# Mutating a minibinder against a YdhG-like protein

The binder covered a patch of strands and neighboring loops on a bacterial YdhG-like domain-containing protein, a surface mixing aromatic rings and prolines with positively charged side chains.

Target sequence: MDESSNRPTTIDEYIATSPPQVRGILEKIRRVIRKVAPDAEETISYRIPAFKLHGILLYFAAFKKHIGVFPPISGDARLERDLARYAGEKGNLRFPLDEPMPYDLIERIAKLRVKQNLEKATKGTKRRRERSQRVRNRPNHGLVGGEVGVLGGALVNLSAPPPNPALQRTRVARR

Starting minibinder, 63 residues: MIERYKKLLKNGDKKYPYMWMEASQLIEKELKTASPKDKKELEKLLEQAEEKFEDAMNEIFKQ

A model of the two together, with the target as the first chain:
Amino acid sequence: MDESSNRPTTIDEYIATSPPQVRGILEKIRRVIRKVAPDAEETISYRIPAFKLHGILLYFAAFKKHIGVFPPISGDARLERDLARYAGEKGNLRFPLDEPMPYDLIERIAKLRVKQNLEKATKGTKRRRERSQRVRNRPNHGLVGGEVGVLGGALVNLSAPPPNPALQRTRVARR
Amino acid sequence: MIERYKKLLKNGDKKYPYMWMEASQLIEKELKTASPKDKKELEKLLEQAEEKFEDAMNEIFKQ
């Protein structure tokens, strides 16, 4: 008999096949991340939930006695200090199931990861544009007859994503 | 089966999160029907397999 039906392909399926006592925790973690990153894509990778927004944001999984969150956190000293009691010897973040789940810390993790992914994506795009303009390396003192096929419009790449989410001016969380 | 899990944990290393997740799931399935004698060893092996999975996941982000 094939038991591959127990290998979830969506976060909904992952939660549904988890032990009943952790389903509420998993759903709330998912909800916290979705609030921080409404445009992130949900997926399953390495058989566990993952979110993607300009690359992997984070993974989370239910283990026997804890929730695991990946990757380890870097680049925010205060958050690292607040997470220190949950970090193992190698930085593995483990949130015990027999303690209150620190959803506020998970939210801060997601916010940091969104910021880091966006910064990397923005810098990568900007560097490509600037590099193509300086290939010739000729000083401006010597005028330069347009030698390199520089069609200004040839690289009009509006690779910036549509600003739809930023358009939402919202005070929806009132009461 | 316990000895096979012990060999896997000893020889399998950081490269394969799939392998460690598979091992964890198989050990949990065996725990459901394990004798009291085997249960203690299987729980220890499960904890080790979970740790190996976590280590493997962290290595992905070091690349």
């Amino acid at each position: 008999m094939d038991e591959s039906s127990n290998r979830p392909t969506t976060i909904d399926e992952y939660i549904a096949t988890s032990p009943p006592q952790v389903r509420g925790i998993l759903e709330k973690i998912r909800r916290v991340i979705r609030k921080v990153a409404p445009d992130a894509e949900e997926t399953i990778s390495y058989r566990i939930p993952a979110f993607k927004l300009h690359g992997i944001l984070l993974y989370f999984a239910a283990f026997k006695k804890h929730i695991g969150v990946f990757p380890p956190i870097s680049g925010d000293a205060r958050l690292e200090r607040d997470l220190a009691r949950y970090a193992g010897e190698k930085g593995n973040l483990r949130f015990p199931l027999d303690e209150p789940m620190p959803y506020d810390l998970i939210e801060r993790i997601a916010k940091l990861r969104v910021k880091q992914n966006l910064e990397k994506a923005t810098k990568g795009t900007k560097r490509r544009r600037e590099r193509s303009q300086r290939v010739r390396n000729r000083p401006n003192h010597g005028l330069v007859g347009g030698e390199v096929g520089v069609l200004g419009g040839a690289l009009v790449n509006l690779s910036a994503p549509p600003p739809n989410p930023a358009l939402q001016r919202t005070r929806v969380a009132r009461r | 089966m316990i000895e096979r899990y012990k060999k896997l944990l000893k020889n399998g290393d950081k490269k394969y999160p799939y392998m460690w997740m598979e091992a964890s799931q198989l050990i949990e399935k065996e725990l459901k029907t394990a004798s009291p004698k085997d249960k203690k060893e299987l729980e220890k092996l499960l904890e080790q397999a979970e740790e190996k999975f976590e280590d493997a996941m962290n290595e992905i982000f070091k690349q």

All structures and outcomes here came from computational prediction, and real binding may differ. The binder met the target through its second and third helices. A script chose the mutations, all in the binder, and each candidate was built from and compared with the best design so far, the incumbent.

## Candidate 1

The mutations p.Leu46Met, p.Glu54Leu and p.Phe61Lys fell along helix 3. Leu46 had rested against target Lys64, and Phe61 against target Tyr59 and Pro71. Glu54 had touched the target's Phe63 and Phe70, hydrogen-bonded to its His66 and formed a salt bridge with its Arg94.

After these mutations, predicted affinity was much lower, and the incumbent stayed. No reliable pose emerged. Leucine cannot reproduce Glu54's polar bonds, a plausible cost, though no mutation was isolated.

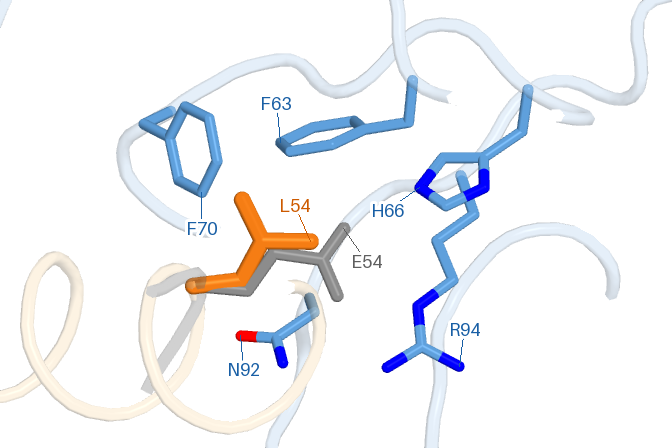
The p.Glu54Leu variant is laid onto the earlier pose, with the old side chain gray, the new one orange, and target residues, including His66 and Arg94, blue. These views use one predicted model apiece and draw its polar contacts as dashes; the text follows the consensus of the predictions, so the two can differ.

## Candidate 2

This candidate combined p.Glu22Leu in helix 2 with p.Leu46Lys and p.Glu51Ala in helix 3. Glu22 had formed salt bridges with target Arg7 and Arg47, Leu46 had touched target Lys64, and Glu51 had grazed target Arg94.

With these changes, predicted affinity fell, and they were dropped. The binder could not be placed confidently. Together they made it more positive, which may have suited this basic surface poorly.

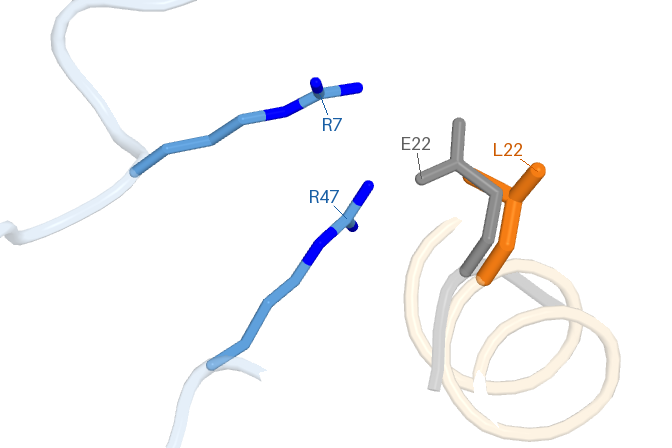
The p.Glu22Leu variant is laid onto the earlier pose beside target Arg7 and Arg47.

## Candidate 3

Helix 3 received p.Glu50Met and p.Phe53Thr. Glu50 had lain against the target's Phe63 and hydrogen-bonded to its Lys64 backbone, while Phe53 had nestled among target Ile48, Phe63 and Phe70.

The variant was predicted to bind far less strongly and was discarded. Its pose was uncertain. Small, polar threonine probably filled the hydrophobic site poorly, but methionine's weak capacity for hydrogen bonding could also have mattered.

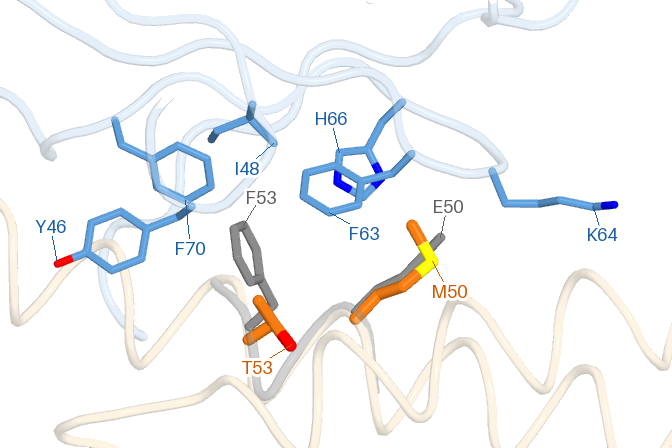
The variant with p.Phe53Thr and p.Glu50Met is laid onto the earlier pose near target Ile48, Phe63, Lys64 and Phe70.

## Candidate 4

Late in helix 3 came p.Asn58Phe and p.Phe61Pro. Asn58 had touched the target's Pro72 and hydrogen-bonded to its Asn92; Phe61 had covered target Tyr59 and Pro71.

In the model, this variant behaved as roughly equivalent to the incumbent, which stayed. Phe58 spread across target Pro72, Lys90, Gly91 and Asn92, whereas Pro61 made no lasting contact. The pose shifted, bringing binder Met21 against target Ile48 and Phe63. Gains and losses may have canceled.

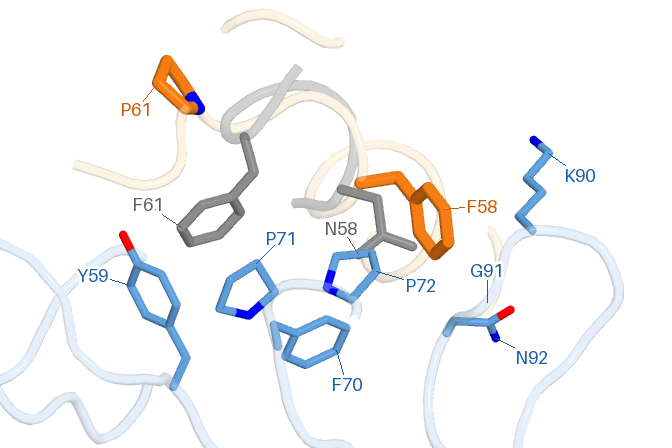
The mutations p.Asn58Phe and p.Phe61Pro are shown with target Tyr59, Pro71, Pro72 and Asn92.

## Candidate 5

Helix 2 took p.Glu22Trp and p.Lys29Leu. Glu22 had paired with target Arg7 and Arg47, and Lys29 had only brushed target Glu3.

After these mutations, predicted affinity was higher, and this became the incumbent. Trp22 lay against target Arg47 and Leu158, while Leu29 had no stable partner. In the shifted pose, binder Tyr18 hydrogen-bonded to target Arg47, and binder Met21 reached target Ile48 and Phe63. Broader packing may have outweighed the lost salt bridges, but neither mutation could be credited alone.

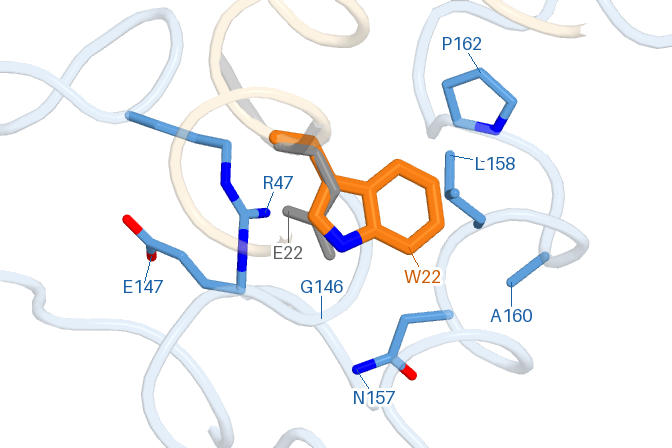
The site of p.Glu22Trp is shown near target Arg47 and Leu158, with the old binder laid onto the new pose.

## Candidate 6

The mutation p.Pro17Ser replaced a helix 2 proline that had sat against target Tyr46.

With serine there, computed affinity fell, so proline stayed. Ser17 scarcely reached that tyrosine, and as the pose moved, binder Tyr18 lost its hydrogen bond to target Arg47. Proline's rigid, nonpolar ring probably suited the aromatic surface better.

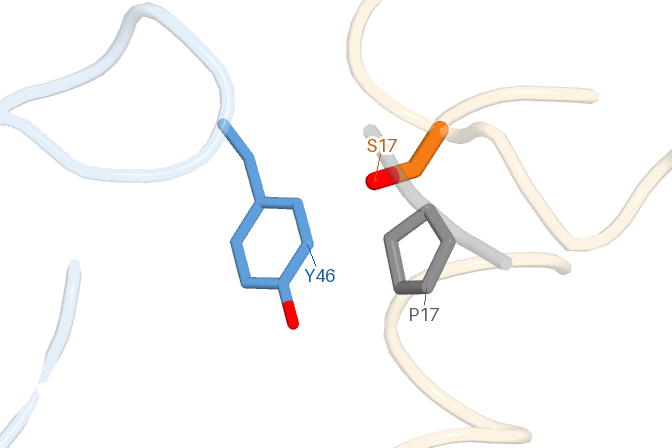
The mutation p.Pro17Ser is shown beside target Tyr46.

## Candidate 7

Here p.Lys15Gln accompanied p.Met57Tyr. Lys15, in a loop, had made no consistent contact; Met57, in helix 3, had fitted among target Tyr46, Tyr59 and Phe70.

The variant was expected to bind much less strongly and was rejected. No dependable pose was found. A rigid tyrosine may not have fitted where flexible methionine did, although the loop mutation was not cleared of blame.

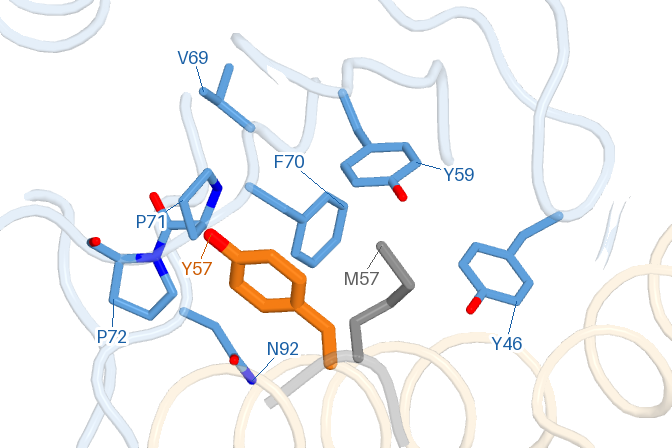
The p.Met57Tyr variant is laid onto the earlier pose among target Tyr46, Tyr59 and Phe70.

## Candidate 8

In helix 2, p.Tyr18Gln replaced a residue that had touched target Tyr46 and Arg47 and hydrogen-bonded to the latter.

Variant p.Tyr18Gln behaved as an improved binder in the prediction and became the incumbent. Gln18 kept both neighbors in a shifted pose, without the hydrogen bond. Neither that bond nor the ring appeared necessary, but the contacts did not explain the gain.

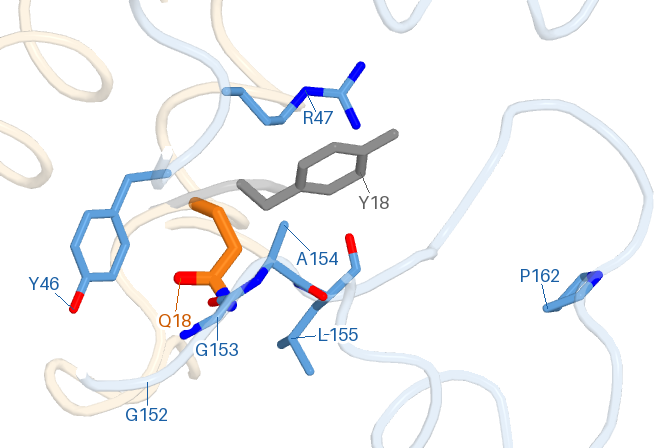
The mutation p.Tyr18Gln is shown with target Tyr46 and Arg47.

## Candidate 9

This candidate paired p.Glu50Leu with p.Asn58Met. Glu50 had contacted target Phe63 and the Lys64 backbone. Asn58 had touched the target's Pro72 and hydrogen-bonded to its Asn92 and Lys90 backbone.

After both mutations, modelled affinity was lower, and neither was kept. Leu50 retained only target Phe63, while Met58 met target Phe70, Pro72, Gly91 and Asn92. The binder shifted, loosening its hold on target Lys64 and Leu158 as its Phe61 gained target Phe70 and Pro72. Both positions lost their hydrogen bonds, so the cause remained ambiguous.

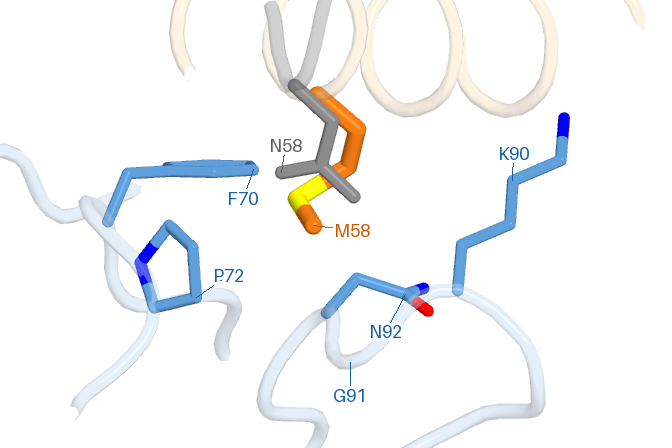
The mutation p.Asn58Met is shown with target Phe70, Pro72, Gly91 and Asn92.

## Candidate 10

The mutation p.Phe53Leu altered a helix 3 residue then surrounded by target Tyr46, Ile48, Phe63 and Phe70.

Through this one change, predicted affinity fell sharply, and phenylalanine stayed. Leu53 held target Ile48 and Phe63 but lost Tyr46 and Phe70, and the pose moved. Hydrophobicity alone seemed insufficient: the site probably needed a broad ring, consistent with candidate 3's threonine.

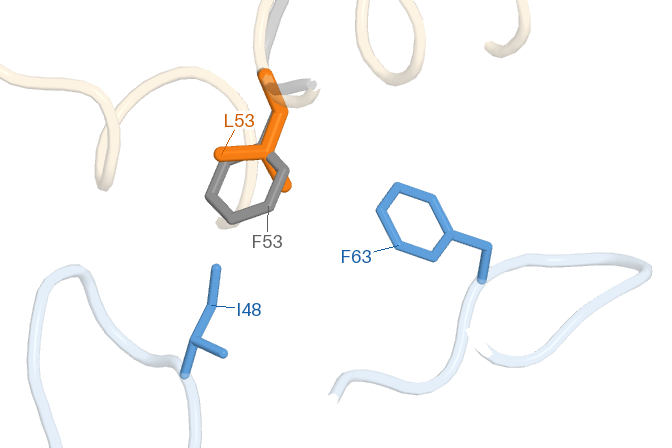
The site of p.Phe53Leu is shown with target Ile48 and Phe63, with the old binder laid onto the new pose.

## Candidate 11

Next, p.Glu50Leu appeared alone, replacing the glutamate that touched target Phe63 and bonded to the Lys64 backbone.

The variant was predicted to bind far less strongly and was set aside. Leu50 met target Phe63, His66 and Arg94 without the backbone bond. The binder shifted, and despite new contacts elsewhere, its Glu54 lost target Phe63 and the His66 hydrogen bond. A polar anchor had probably been removed. Candidate 9's milder decline hinted that Met58 had partly compensated.

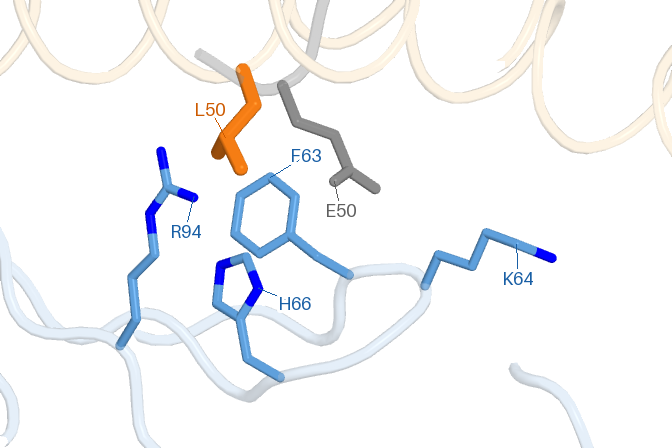
The mutation p.Glu50Leu is shown with target Phe63, Lys64, His66 and Arg94.

## Candidate 12

With p.Glu50Tyr, an aromatic residue replaced the same glutamate beside target Phe63 and Lys64.

Variant p.Glu50Tyr was computed to be about equivalent to the incumbent and was not adopted. Tyr50 touched target Phe63 and His66 and preserved the Lys64 backbone bond. Binder Glu54 lost the same contacts as with leucine, suggesting that the backbone bond, more than those contacts or a negative charge, made the difference.

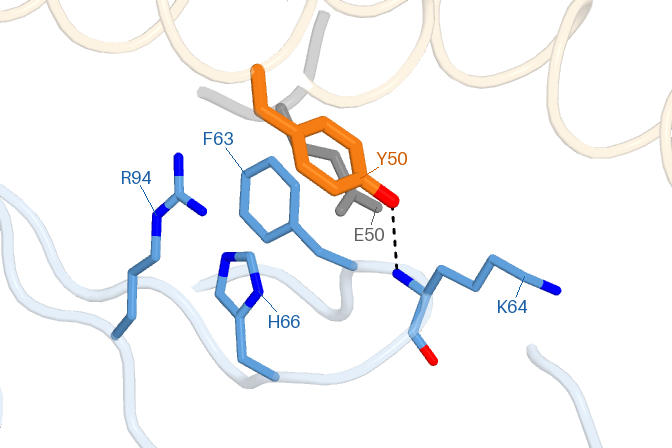
The mutation p.Glu50Tyr is shown with target Phe63, Lys64, His66 and Arg94.

## Candidate 13

The mutation p.Glu50Met put a flexible, nonpolar chain in place of the glutamate bonded to target Lys64.

After p.Glu50Met, expected affinity was much lower, and the incumbent remained. Met50 touched target Phe63 and His66 in a shifted pose but made no backbone bond. As with leucine, packing apparently could not substitute for it.

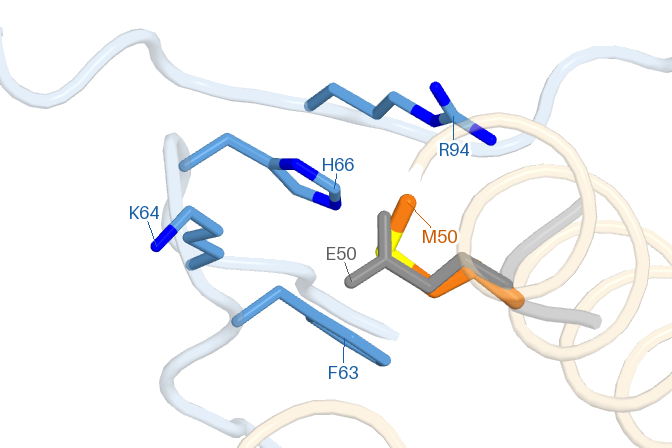
The mutation p.Glu50Met is shown with target Phe63, Lys64, His66 and Arg94.

## Candidate 14

Helix 3 received p.Glu50Trp and p.Phe61Trp. Glu50 had engaged target Phe63 and Lys64; Phe61 had lain on target Tyr59 and Pro71.

With both tryptophans, predicted affinity fell steeply, and they were discarded. Trp61 added target Ile56 to the old neighbors. Trp50 touched target Phe63 and Lys64 without the hydrogen bond, and binder Leu46 slipped off that lysine. The missing bond fitted the pattern at position 50, though Trp61 may have contributed.

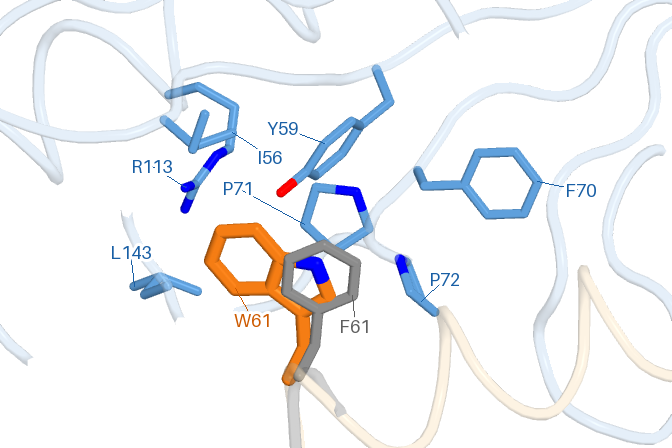
The mutation p.Phe61Trp is shown with target Ile56, Tyr59 and Pro71.

## Candidate 15

This candidate combined p.Tyr16Asp, p.Trp22Glu and p.Asn58Met. Tyr16, in a loop, had lacked a regular partner; Trp22 had touched target Arg47 and Leu158; Asn58 had engaged target Pro72, Lys90 and Asn92.

The variant was predicted to bind more strongly and became the incumbent. Asp16 made no stable contact, Glu22 restored the salt bridge to target Arg47, and Met58 lay along target Pro72, Gly91 and Asn92. In the shifted pose, binder Phe61 gained target Phe70 and Pro72, while binder Phe53 left target Tyr46. Added negative charge and better packing were both plausible, unseparated causes.

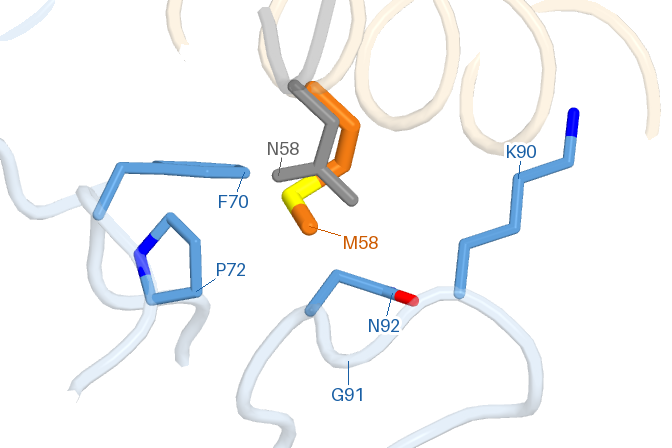
The mutation p.Asn58Met is shown with target Pro72, Gly91 and Asn92.

## Candidate 16

Adjacent helix 3 residues changed through p.Met57Glu and p.Met58Asn. Met57 had sat among target Tyr46, Tyr59 and Phe70, and Met58 against target Pro72, Gly91 and Asn92.

In the model, this variant behaved as a severely compromised binder and was rejected. It had no trustworthy pose. Earlier incumbents had accommodated Asn58, so burying Glu57's charge among aromatic rings was the likelier cause.

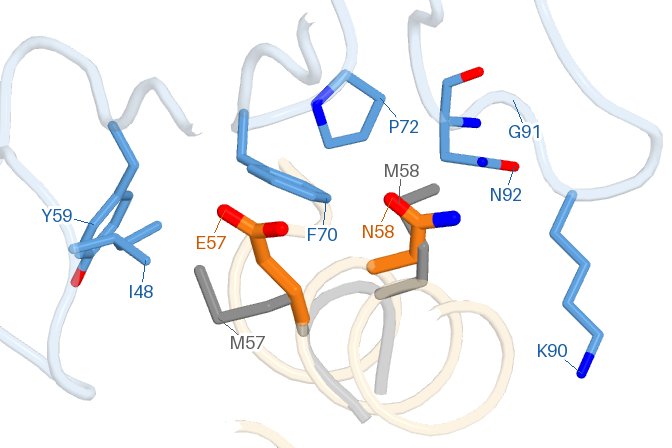
The variant with p.Met57Glu and p.Met58Asn is laid onto the earlier pose near target Tyr59, Phe70, Pro72 and Asn92.

## What the predictions favored

Candidate 15 was the best overall, predicted to bind far better than the start, with a confidently modelled interface. It carried p.Tyr16Asp, p.Tyr18Gln, p.Lys29Leu and p.Asn58Met.

Final sequence: MIERYKKLLKNGDKKDPQMWMEASQLIELELKTASPKDKKELEKLLEQAEEKFEDAMMEIFKQ

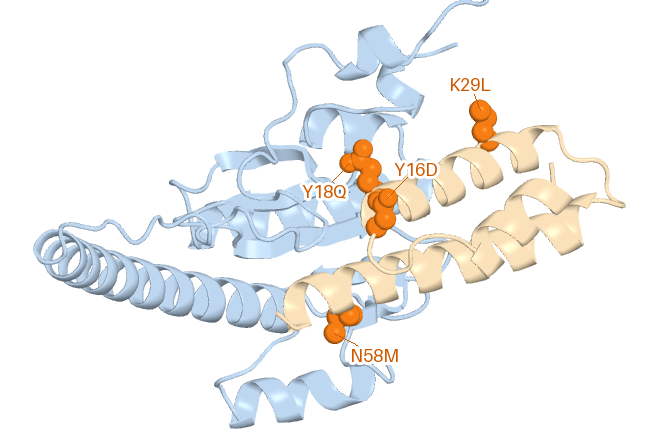
The whole final complex shows the target in pale blue, the binder in pale orange, and side chains differing from the start as orange spheres.

The predictions favored a hydrophobic center, with binder Phe53 against target Ile48, Phe63 and Phe70, and flexible Met57 among the target's aromatic rings. Binder Met21, Met58 and Phe61 extended that packing. Position 50 appeared to need a side chain able to hydrogen-bond to the target's Lys64 backbone, as glutamate and tyrosine did.

Around the target's Tyr46 and Arg47, the binder did best with proline at 17 and glutamine at 18, while winning designs held either glutamate or tryptophan at 22. Binder Glu54 and Asp55 supplied negative partners for target Arg94 and Lys90, although neither was tested alone.

The predictions argued against serine at binder position 17, a smaller side chain at 53 and a nonpolar one at 50. Less certainly, because other mutations accompanied them, they disfavored leucine at 54 and a bulky or charged residue at 57.